The target was the Cys-tRNA(Pro)/Cys-tRNA(Cys) deacylase from Vibrio.

Target sequence: MSMSVLFDVETFLVKSGIPFEAISFKVERGDGLLRINDGSIDPHTVYKTLALTGSSTGPLIAVVPLDTRLSYKKLAKVSGNRTVGLIPEDRLEETTGYIHGTNNPLGIWFTKQYPIFIDQQSIEPKRIYVSSGHLGRGVKIDIIHLTDLVDAKLYDLVE

Starting minibinder sequence: MSEEQKEKLEKVKERLEKLNEKLSKRERKKVKKLIKALEKLIEVAKKNGKNSKEIKKLAEEYERMLDKVDLSPKMRAILIMFLYMIKMALA

A model of the two together, with the target as the first chain:
């Protein structure tokens, strides 16, 4: 049984009284990438959640804009690892509790408490979309609330 | 209860102690009973194992107490998180 079934992001945010906007979006699967086909959403406010393993720390999480590329070198440096590498898709659910396309910082933090690193560009929009743990569902949340909840700091993480 | 479950509960207890140390006197007064309820829930879980009727009753009582206290959204979220961490340790 997936641990993500025991925790629901939207229910948690409602119960907490933390302001958020829930959204459903159409997901297209091209070349293994998720794409948003909704012109009303600024793509720079949509963040992907990547699961990695570090040579010294084991599993860790990077949250970066969907339209960017994670810098493995920058992540390794700020996380105190010599090297970092993506966790293979076929091991994601075992590692994070979520299937491909549904990784999210809130659910992973509450169930696994892996270290989470968020890209500093998130300051500019102030609110970002992340997956709610369900394919095609996201939540828009203030970055100040997100960083406090998942014990994260902001870093320069992108190429 | 497995050694892994005991270790997870000890980590939750340590996080709860760190939270209590960071609270202001005003905040600490507001959440004192909630912290004690979480501590009792952790101790009962360590002693009796999972899924006892006592654990279910204590968790429900904690949720009722949480609903009654006037808390900022951030503090409410943190206190909900502790209940989830205990539940996940017992799963």
């Amino acid at each position: 049984m997936s641990m993500s079934v025991l925790f629901d992001v939207e229910t948690f945010l409602v119960k907490s009284g933390i302001p958020f906007e829930a959204i459903s979006f159409k997901v297209e699967r091209g070349d293994g990438l998720l794409r948003i086909n909704d012109g009303s959403i600024d793509p720079h406010t949509v963040y992907k959640t990547l699961a990695l393993t570090g040579s010294s720390t084991g599993p860790l999480i990077a949250v970066v804009p969907l339209d960017t590329r994670l810098s493995y070198k920058k992540l390794a440096k700020v996380s105190g690892n010599r090297t970092v590498g993506l966790i293979p898709e076929d091991r994601l659910e075992e590692t994070t509790g979520y299937i491909h396309g549904t990784n999210n910082p809130l659910g992973i933090w509450f169930t696994k408490q892996y270290p989470i690193f968020i890209d500093q560009q998130s300051i500019e929009p102030k609110r970002i979309y992340v997956s709610s743990g369900h394919l095609g569902r996201g939540v828009k949340i203030d970055i100040i609330h997100l960083t406090d909840l998942v014990d994260a700091k902001l870093y320069d993480l992108v190429e | 209860m497995s050694e892994e479950q005991k270790e997870k509960l000890e980590k939750v207890k340590e996080r709860l102690e760190k939270l209590n140390e960071k609270l202001s006197k005003r905040e600490r007064k507001k959440v004192k009973k909630l912290i004690k309820a979480l501590e009792k829930l952790i101790e009962v879980a360590k002693k009796n194992g999972k899924n006892s009727k006592e654990i279910k009753k204590l968790a429900e009582e904690y949720e009722r107490m949480l609903d009654k206290v006037d808390l900022s959204p951030k503090m409410r979220a943190i206190l909900i998180m502790f209940l989830y961490m205990i539940k996940m340790a017992l799963a």

All structures and binding effects here are model predictions, and experiments might show something different.

The first design put arginine in place of Glu7, in binder helix 1, and methionine in place of Tyr84, in helix 4. Glu7 had no lasting target contact, while Tyr84 lay against the target's Phe7. Predicted affinity was much higher, and this became the baseline. Arg7 stayed off the interface, but Met84 reached target residues Phe7, Asp8, Thr11 and Phe12, and the binder's Arg15 gained a hydrogen bond to the backbone of the target's Phe110. Flexible methionine probably fitted this patch better than a rigid ring, although neither replacement was tested alone.

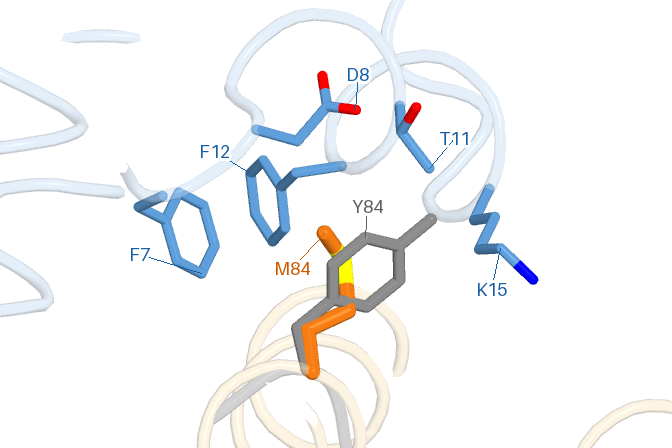
Methionine in place of Tyr84 near target Phe7, Asp8, Thr11 and Phe12, with the old binder overlaid on the new pose (old side chain gray, new orange, target residues blue). Each close-up shows one of several predicted models, with close polar atoms joined by dashes; the text counts only contacts that most of the models share.

Next came glycine in place of Glu63, in helix 3, and tyrosine in place of Arg76, in helix 4. Glu63 had formed a salt bridge with the target's Lys15, and Arg76 had only grazed its Ser16. The design ranked far worse and could not be placed reliably on the target. Glycine removed the charge pair and tends to destabilize helices, making it a plausible cause.

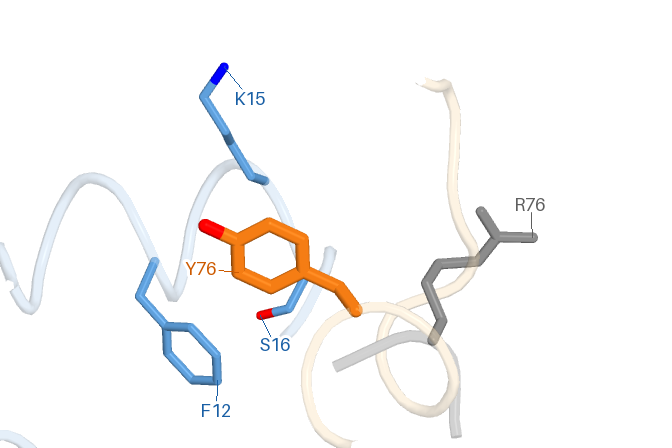
Tyrosine in place of Arg76, with target Phe12, Lys15 and Ser16.

Tyrosine in place of Arg76 was then paired with alanine in place of Met81, a helix 4 residue touching the target's Phe7, Phe12 and Phe110. This combination was expected to enhance affinity and became the baseline. Tyr76 rested on Ser16, and Ala81 kept all three phenylalanine contacts, perhaps letting the helix sit against the rings with less crowding. That tyrosine was tolerated here also pointed to Gly63 as the earlier problem.

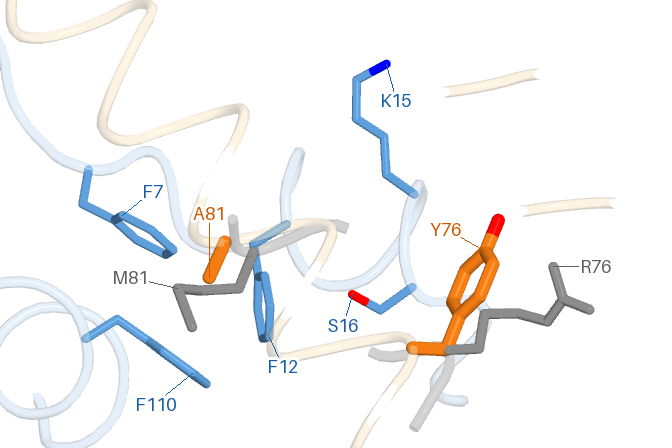
Alanine in place of Met81 and tyrosine in place of Arg76, with target Phe7, Phe12, Ser16 and Phe110.

Another design had arginine in place of Glu54, a helix 3 residue without target contacts, and valine in place of Ile80, which leaned on the target's Lys15 from helix 4. Predicted affinity fell sharply. Arg54 made no contact, Val80 touched Phe12 instead of Lys15, and the binder's Met88 and Ala91 lost the target's Val5. The helix may have shifted, but the contacts did not reveal which replacement was responsible.

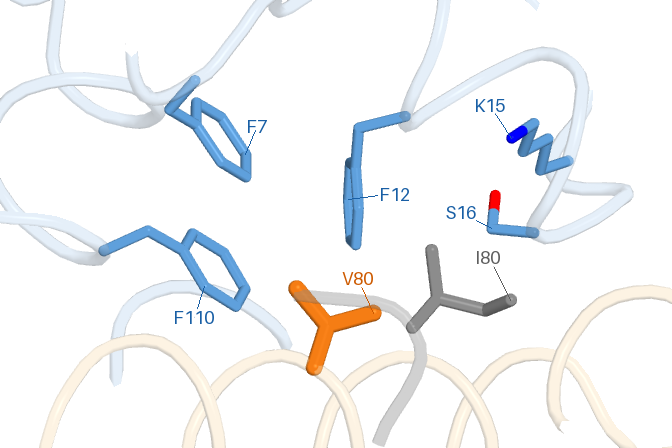
Valine in place of Ile80, with target Phe7, Phe12, Lys15 and Phe110.

Tyrosine in place of Lys74 was combined with valine in place of Ala91, at the binder's C-terminus. From helix 4, Lys74 had lain against the target's Asp148, hydrogen-bonded to its backbone and formed a salt bridge with Asp151. Ala91 had touched the target's Val5. The result was expected to be a much weaker binder, and its position on the target was uncertain. Losing a positive charge beside two aspartates was the likelier cause, though valine may have contributed.

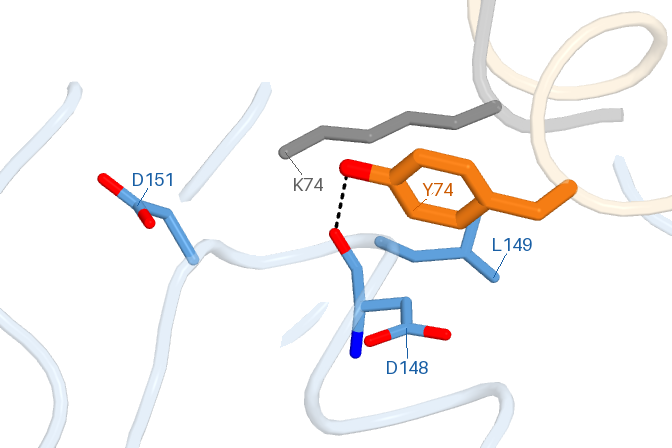
Tyrosine in place of Lys74, with target Asp148, Leu149 and Asp151.

The following design carried leucine in place of Met75, which made no target contact from helix 4, and arginine in place of Tyr76, the neighbor of the target's Ser16. Predicted affinity was essentially unchanged, so the baseline stayed. Leu75 remained off the interface, while Arg76 hydrogen-bonded to the backbone of the target's Lys15. Either residue apparently served at position 76, suggesting that Ala81 had supplied much of the earlier gain.

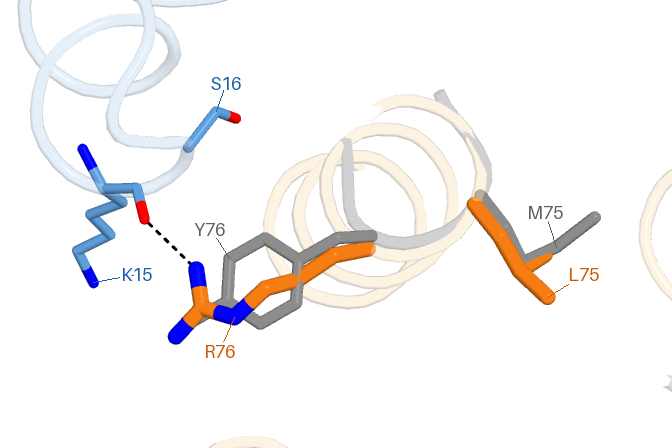
Arginine in place of Tyr76 and leucine in place of Met75, with target Lys15 and Ser16.

Arginine in place of Glu63 and phenylalanine in place of Met84 altered both the partner of the target's Lys15 and the residue covering its Phe7, Asp8, Thr11 and Phe12. This design ranked far worse. The binder adopted a different pose, with Arg63 hydrogen-bonded to the backbone of the target's Phe110 and Phe84 against its Phe12, Ser16, Ile18 and Leu149. Repulsion from Lys15, a poorly fitting ring, or both could have disfavored the original arrangement.

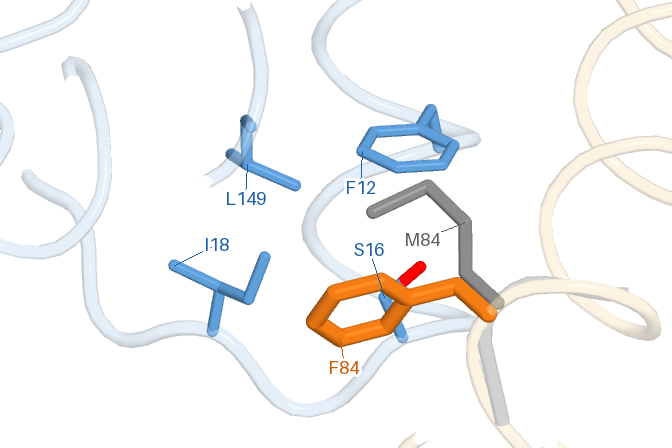
Phenylalanine in place of Met84 near target Phe12, Ser16, Ile18 and Leu149, with the old binder overlaid on the new pose.

Serine in place of Tyr76 came with glutamate in place of Met85, also in helix 4. The tyrosine had touched the target's Ser16, and the methionine had just brushed its Phe110. The pair was expected to reduce affinity greatly. Ser76 no longer reached the target, and Glu85 only skimmed Phe110 and Thr111. A charge beside this largely nonpolar surface was probably costly, and the short serine may have added to the loss.

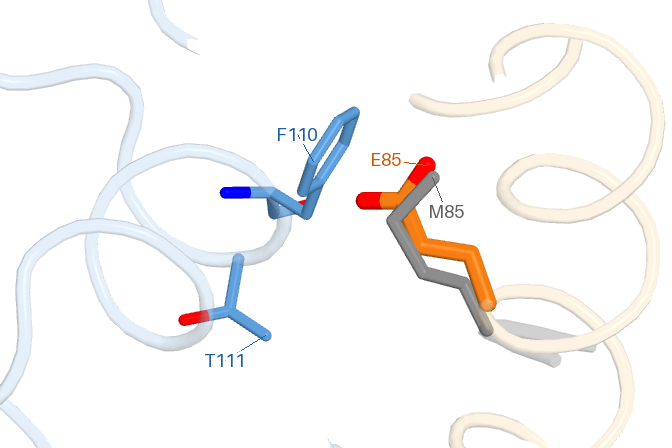
Glutamate in place of Met85, with target Phe110 and Thr111.

The next design used glutamine in place of Lys8, which had no target contact from helix 1, and leucine in place of Met85, with its marginal touch on the target's Phe110. Predicted affinity was higher, and both replacements entered the baseline. Gln8 made no contact, whereas Leu85 settled against the target's Phe7 and Thr111. Better hydrophobic packing by the branched leucine was the likely explanation, though its effect was not isolated.

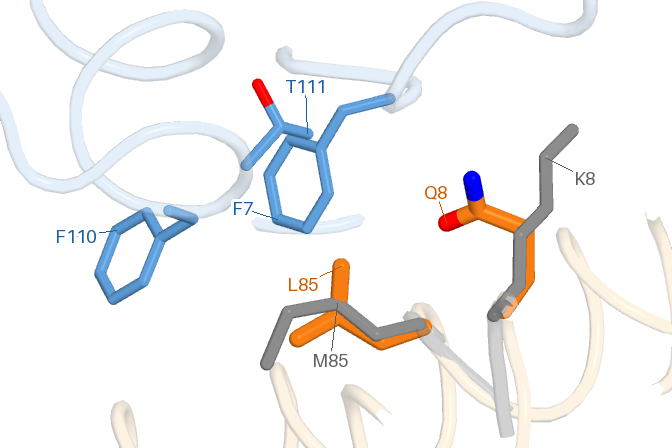
Leucine in place of Met85 and glutamine in place of Lys8, with target Phe7, Phe110 and Thr111.

Phenylalanine in place of Lys74 was tried with methionine in place of Ile80. The lysine had contacted the target's Asp148 and Asp151, and the isoleucine its Lys15. The design ranked far below the baseline. Phe74 still touched Asp148 and Met80 still touched Lys15, but the salt bridge to Asp151 was gone. As with tyrosine, an aromatic ring seemed a poor substitute for the charge.

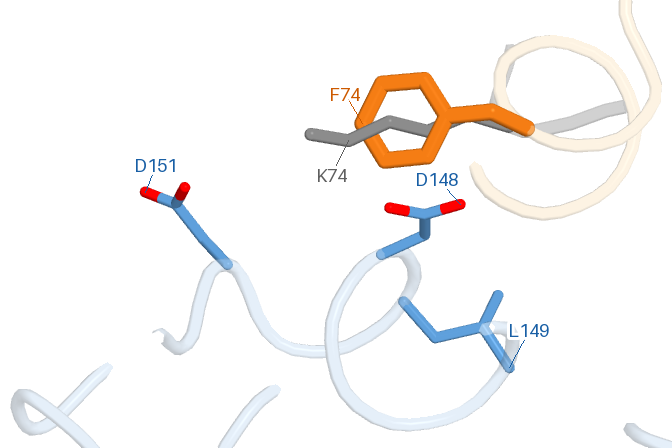
Phenylalanine in place of Lys74, with target Asp148, Leu149 and Asp151.

Tyrosine in place of Met84 and methionine in place of Leu85 restored two starting residues. Met84 had spanned the target's Phe7, Asp8, Thr11 and Phe12, and Leu85 its Phe7 and Thr111. Predicted affinity was far lower, and no dependable pose emerged. Because Met85 had been compatible with earlier baselines, the ring at position 84 probably accounted for more of the drop.

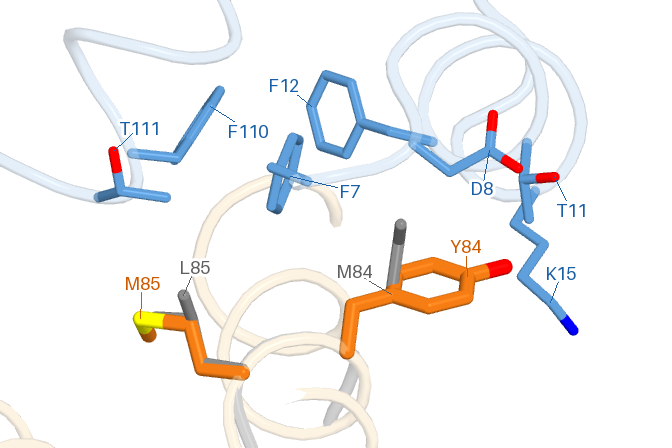
Tyrosine in place of Met84 and methionine in place of Leu85 near target Phe7, Phe12 and Thr111, with the variant overlaid on the baseline pose.

Glutamate in place of Lys36, a helix 2 residue with no target contact, accompanied valine in place of Ile80, beside the target's Lys15. The design ranked about level with the baseline, which was retained. Glu36 made no contact, and Val80 preserved the packing on Lys15. Valine could evidently be tolerated, so its earlier poor showing may have reflected Arg54 or the different baseline.

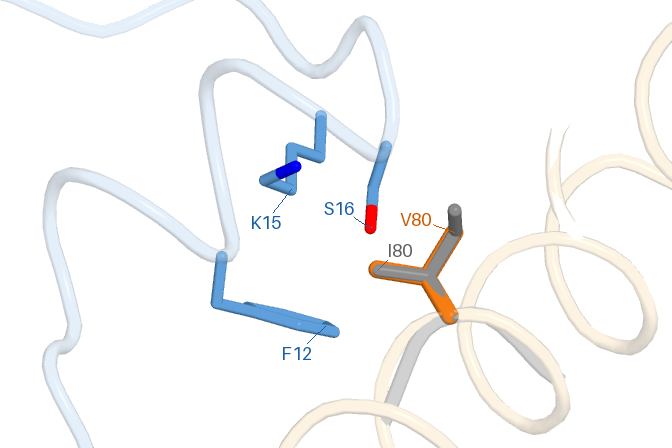
Valine in place of Ile80, with target Phe12, Lys15 and Ser16.

Leucine was then put in place of both Ala77 and Ala81 in helix 4. Ala77 had sat against the target's Phe12, and Ala81 against its Phe7, Phe12 and Phe110. This was expected to be a far weaker binder, with no well-defined placement. Methionine had once been accommodated at position 81, but two branched side chains probably held the helix away from the rings.

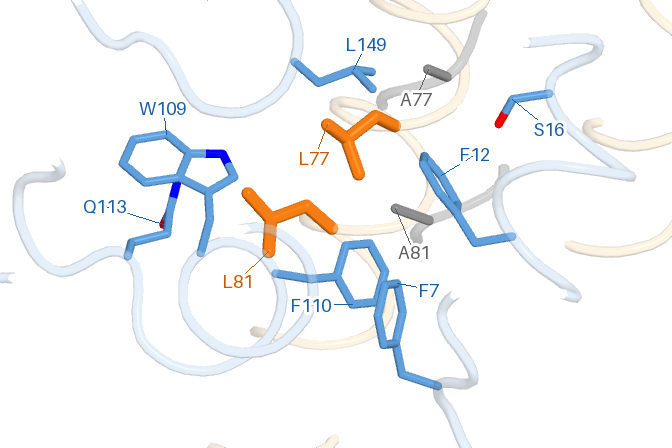
Leucines in place of Ala77 and Ala81, with target Phe7, Phe12, Trp109 and Phe110.

A further design placed aspartate at Ala77, against the target's Phe12, and valine in place of Ile80, against its Lys15. Predicted affinity dropped steeply, and the binding geometry was left unresolved. Since valine had been tolerated on this baseline, aspartate was the main suspect: burying a carboxylate against a phenyl ring sacrifices hydration with little in return.

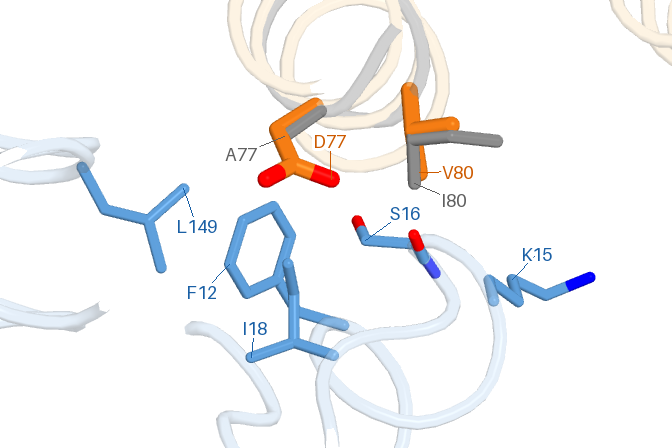
Aspartate in place of Ala77 and valine in place of Ile80 near target Phe12, Lys15 and Ser16, with the variant overlaid on the baseline pose.

Valine in place of both Glu63 and Ile80 changed two residues that met the target's Lys15, one through a salt bridge and one through packing. The design ranked much worse and yielded no trustworthy pose. Loss of the salt bridge was the probable reason, consistent with the results for glycine and arginine at position 63.

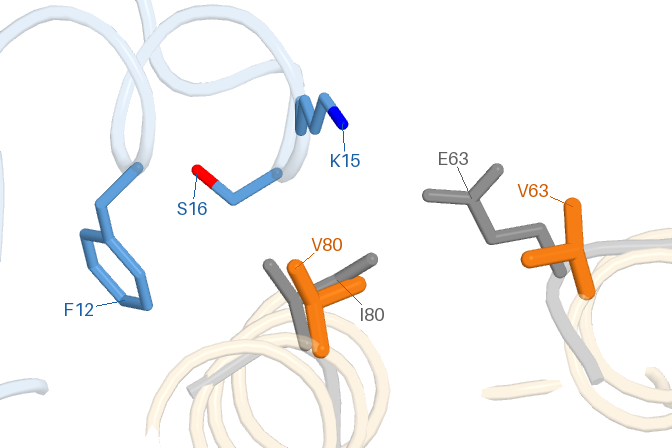
Valines in place of Ile80 and Glu63, with target Phe12, Lys15 and Ser16.

The best design overall carried Arg7, Gln8, Tyr76, Ala81, Met84 and Leu85. It ranked far better than the start and had a confidently predicted interface.

Final sequence: MSEEQKRQLEKVKERLEKLNEKLSKRERKKVKKLIKALEKLIEVAKKNGKNSKEIKKLAEEYERMLDKVDLSPKMYAILIAFLMLIKMALA

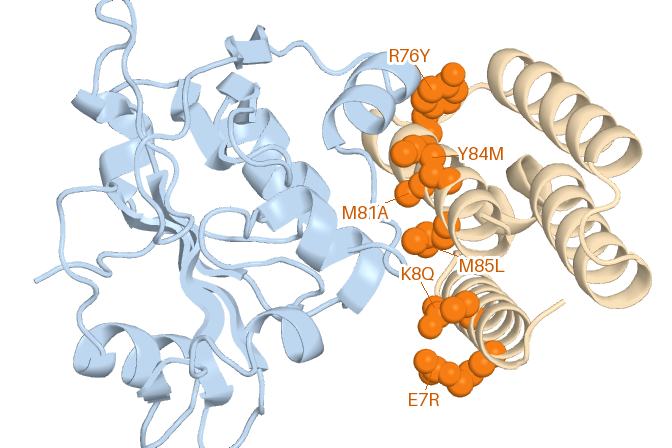
The final complex, with the target pale blue, the binder pale orange and side chains that differ from the start as orange spheres.

For this target, the predictions favor a helix laid closely across its Phe7, Phe12 and Phe110. On the binder, that means small alanines at 77 and 81, flexible methionine at 84 and hydrophobic leucine at 85, with Met88 extending the packing toward the target's Val5 and Leu6. Two charge pairs flank this core: binder Glu63 with target Lys15, and binder Lys74 with target Asp151. Binder Arg15 adds a hydrogen bond to the backbone of target Phe110. There appears to be some latitude at 76, for tyrosine or arginine, and at 80, for isoleucine or sometimes valine. Although every replacement was tested as part of a pair, the predictions argue against aromatic rings at 84, added bulk at 77 and 81 together, acidic residues at 77 or 85, and giving up either salt bridge.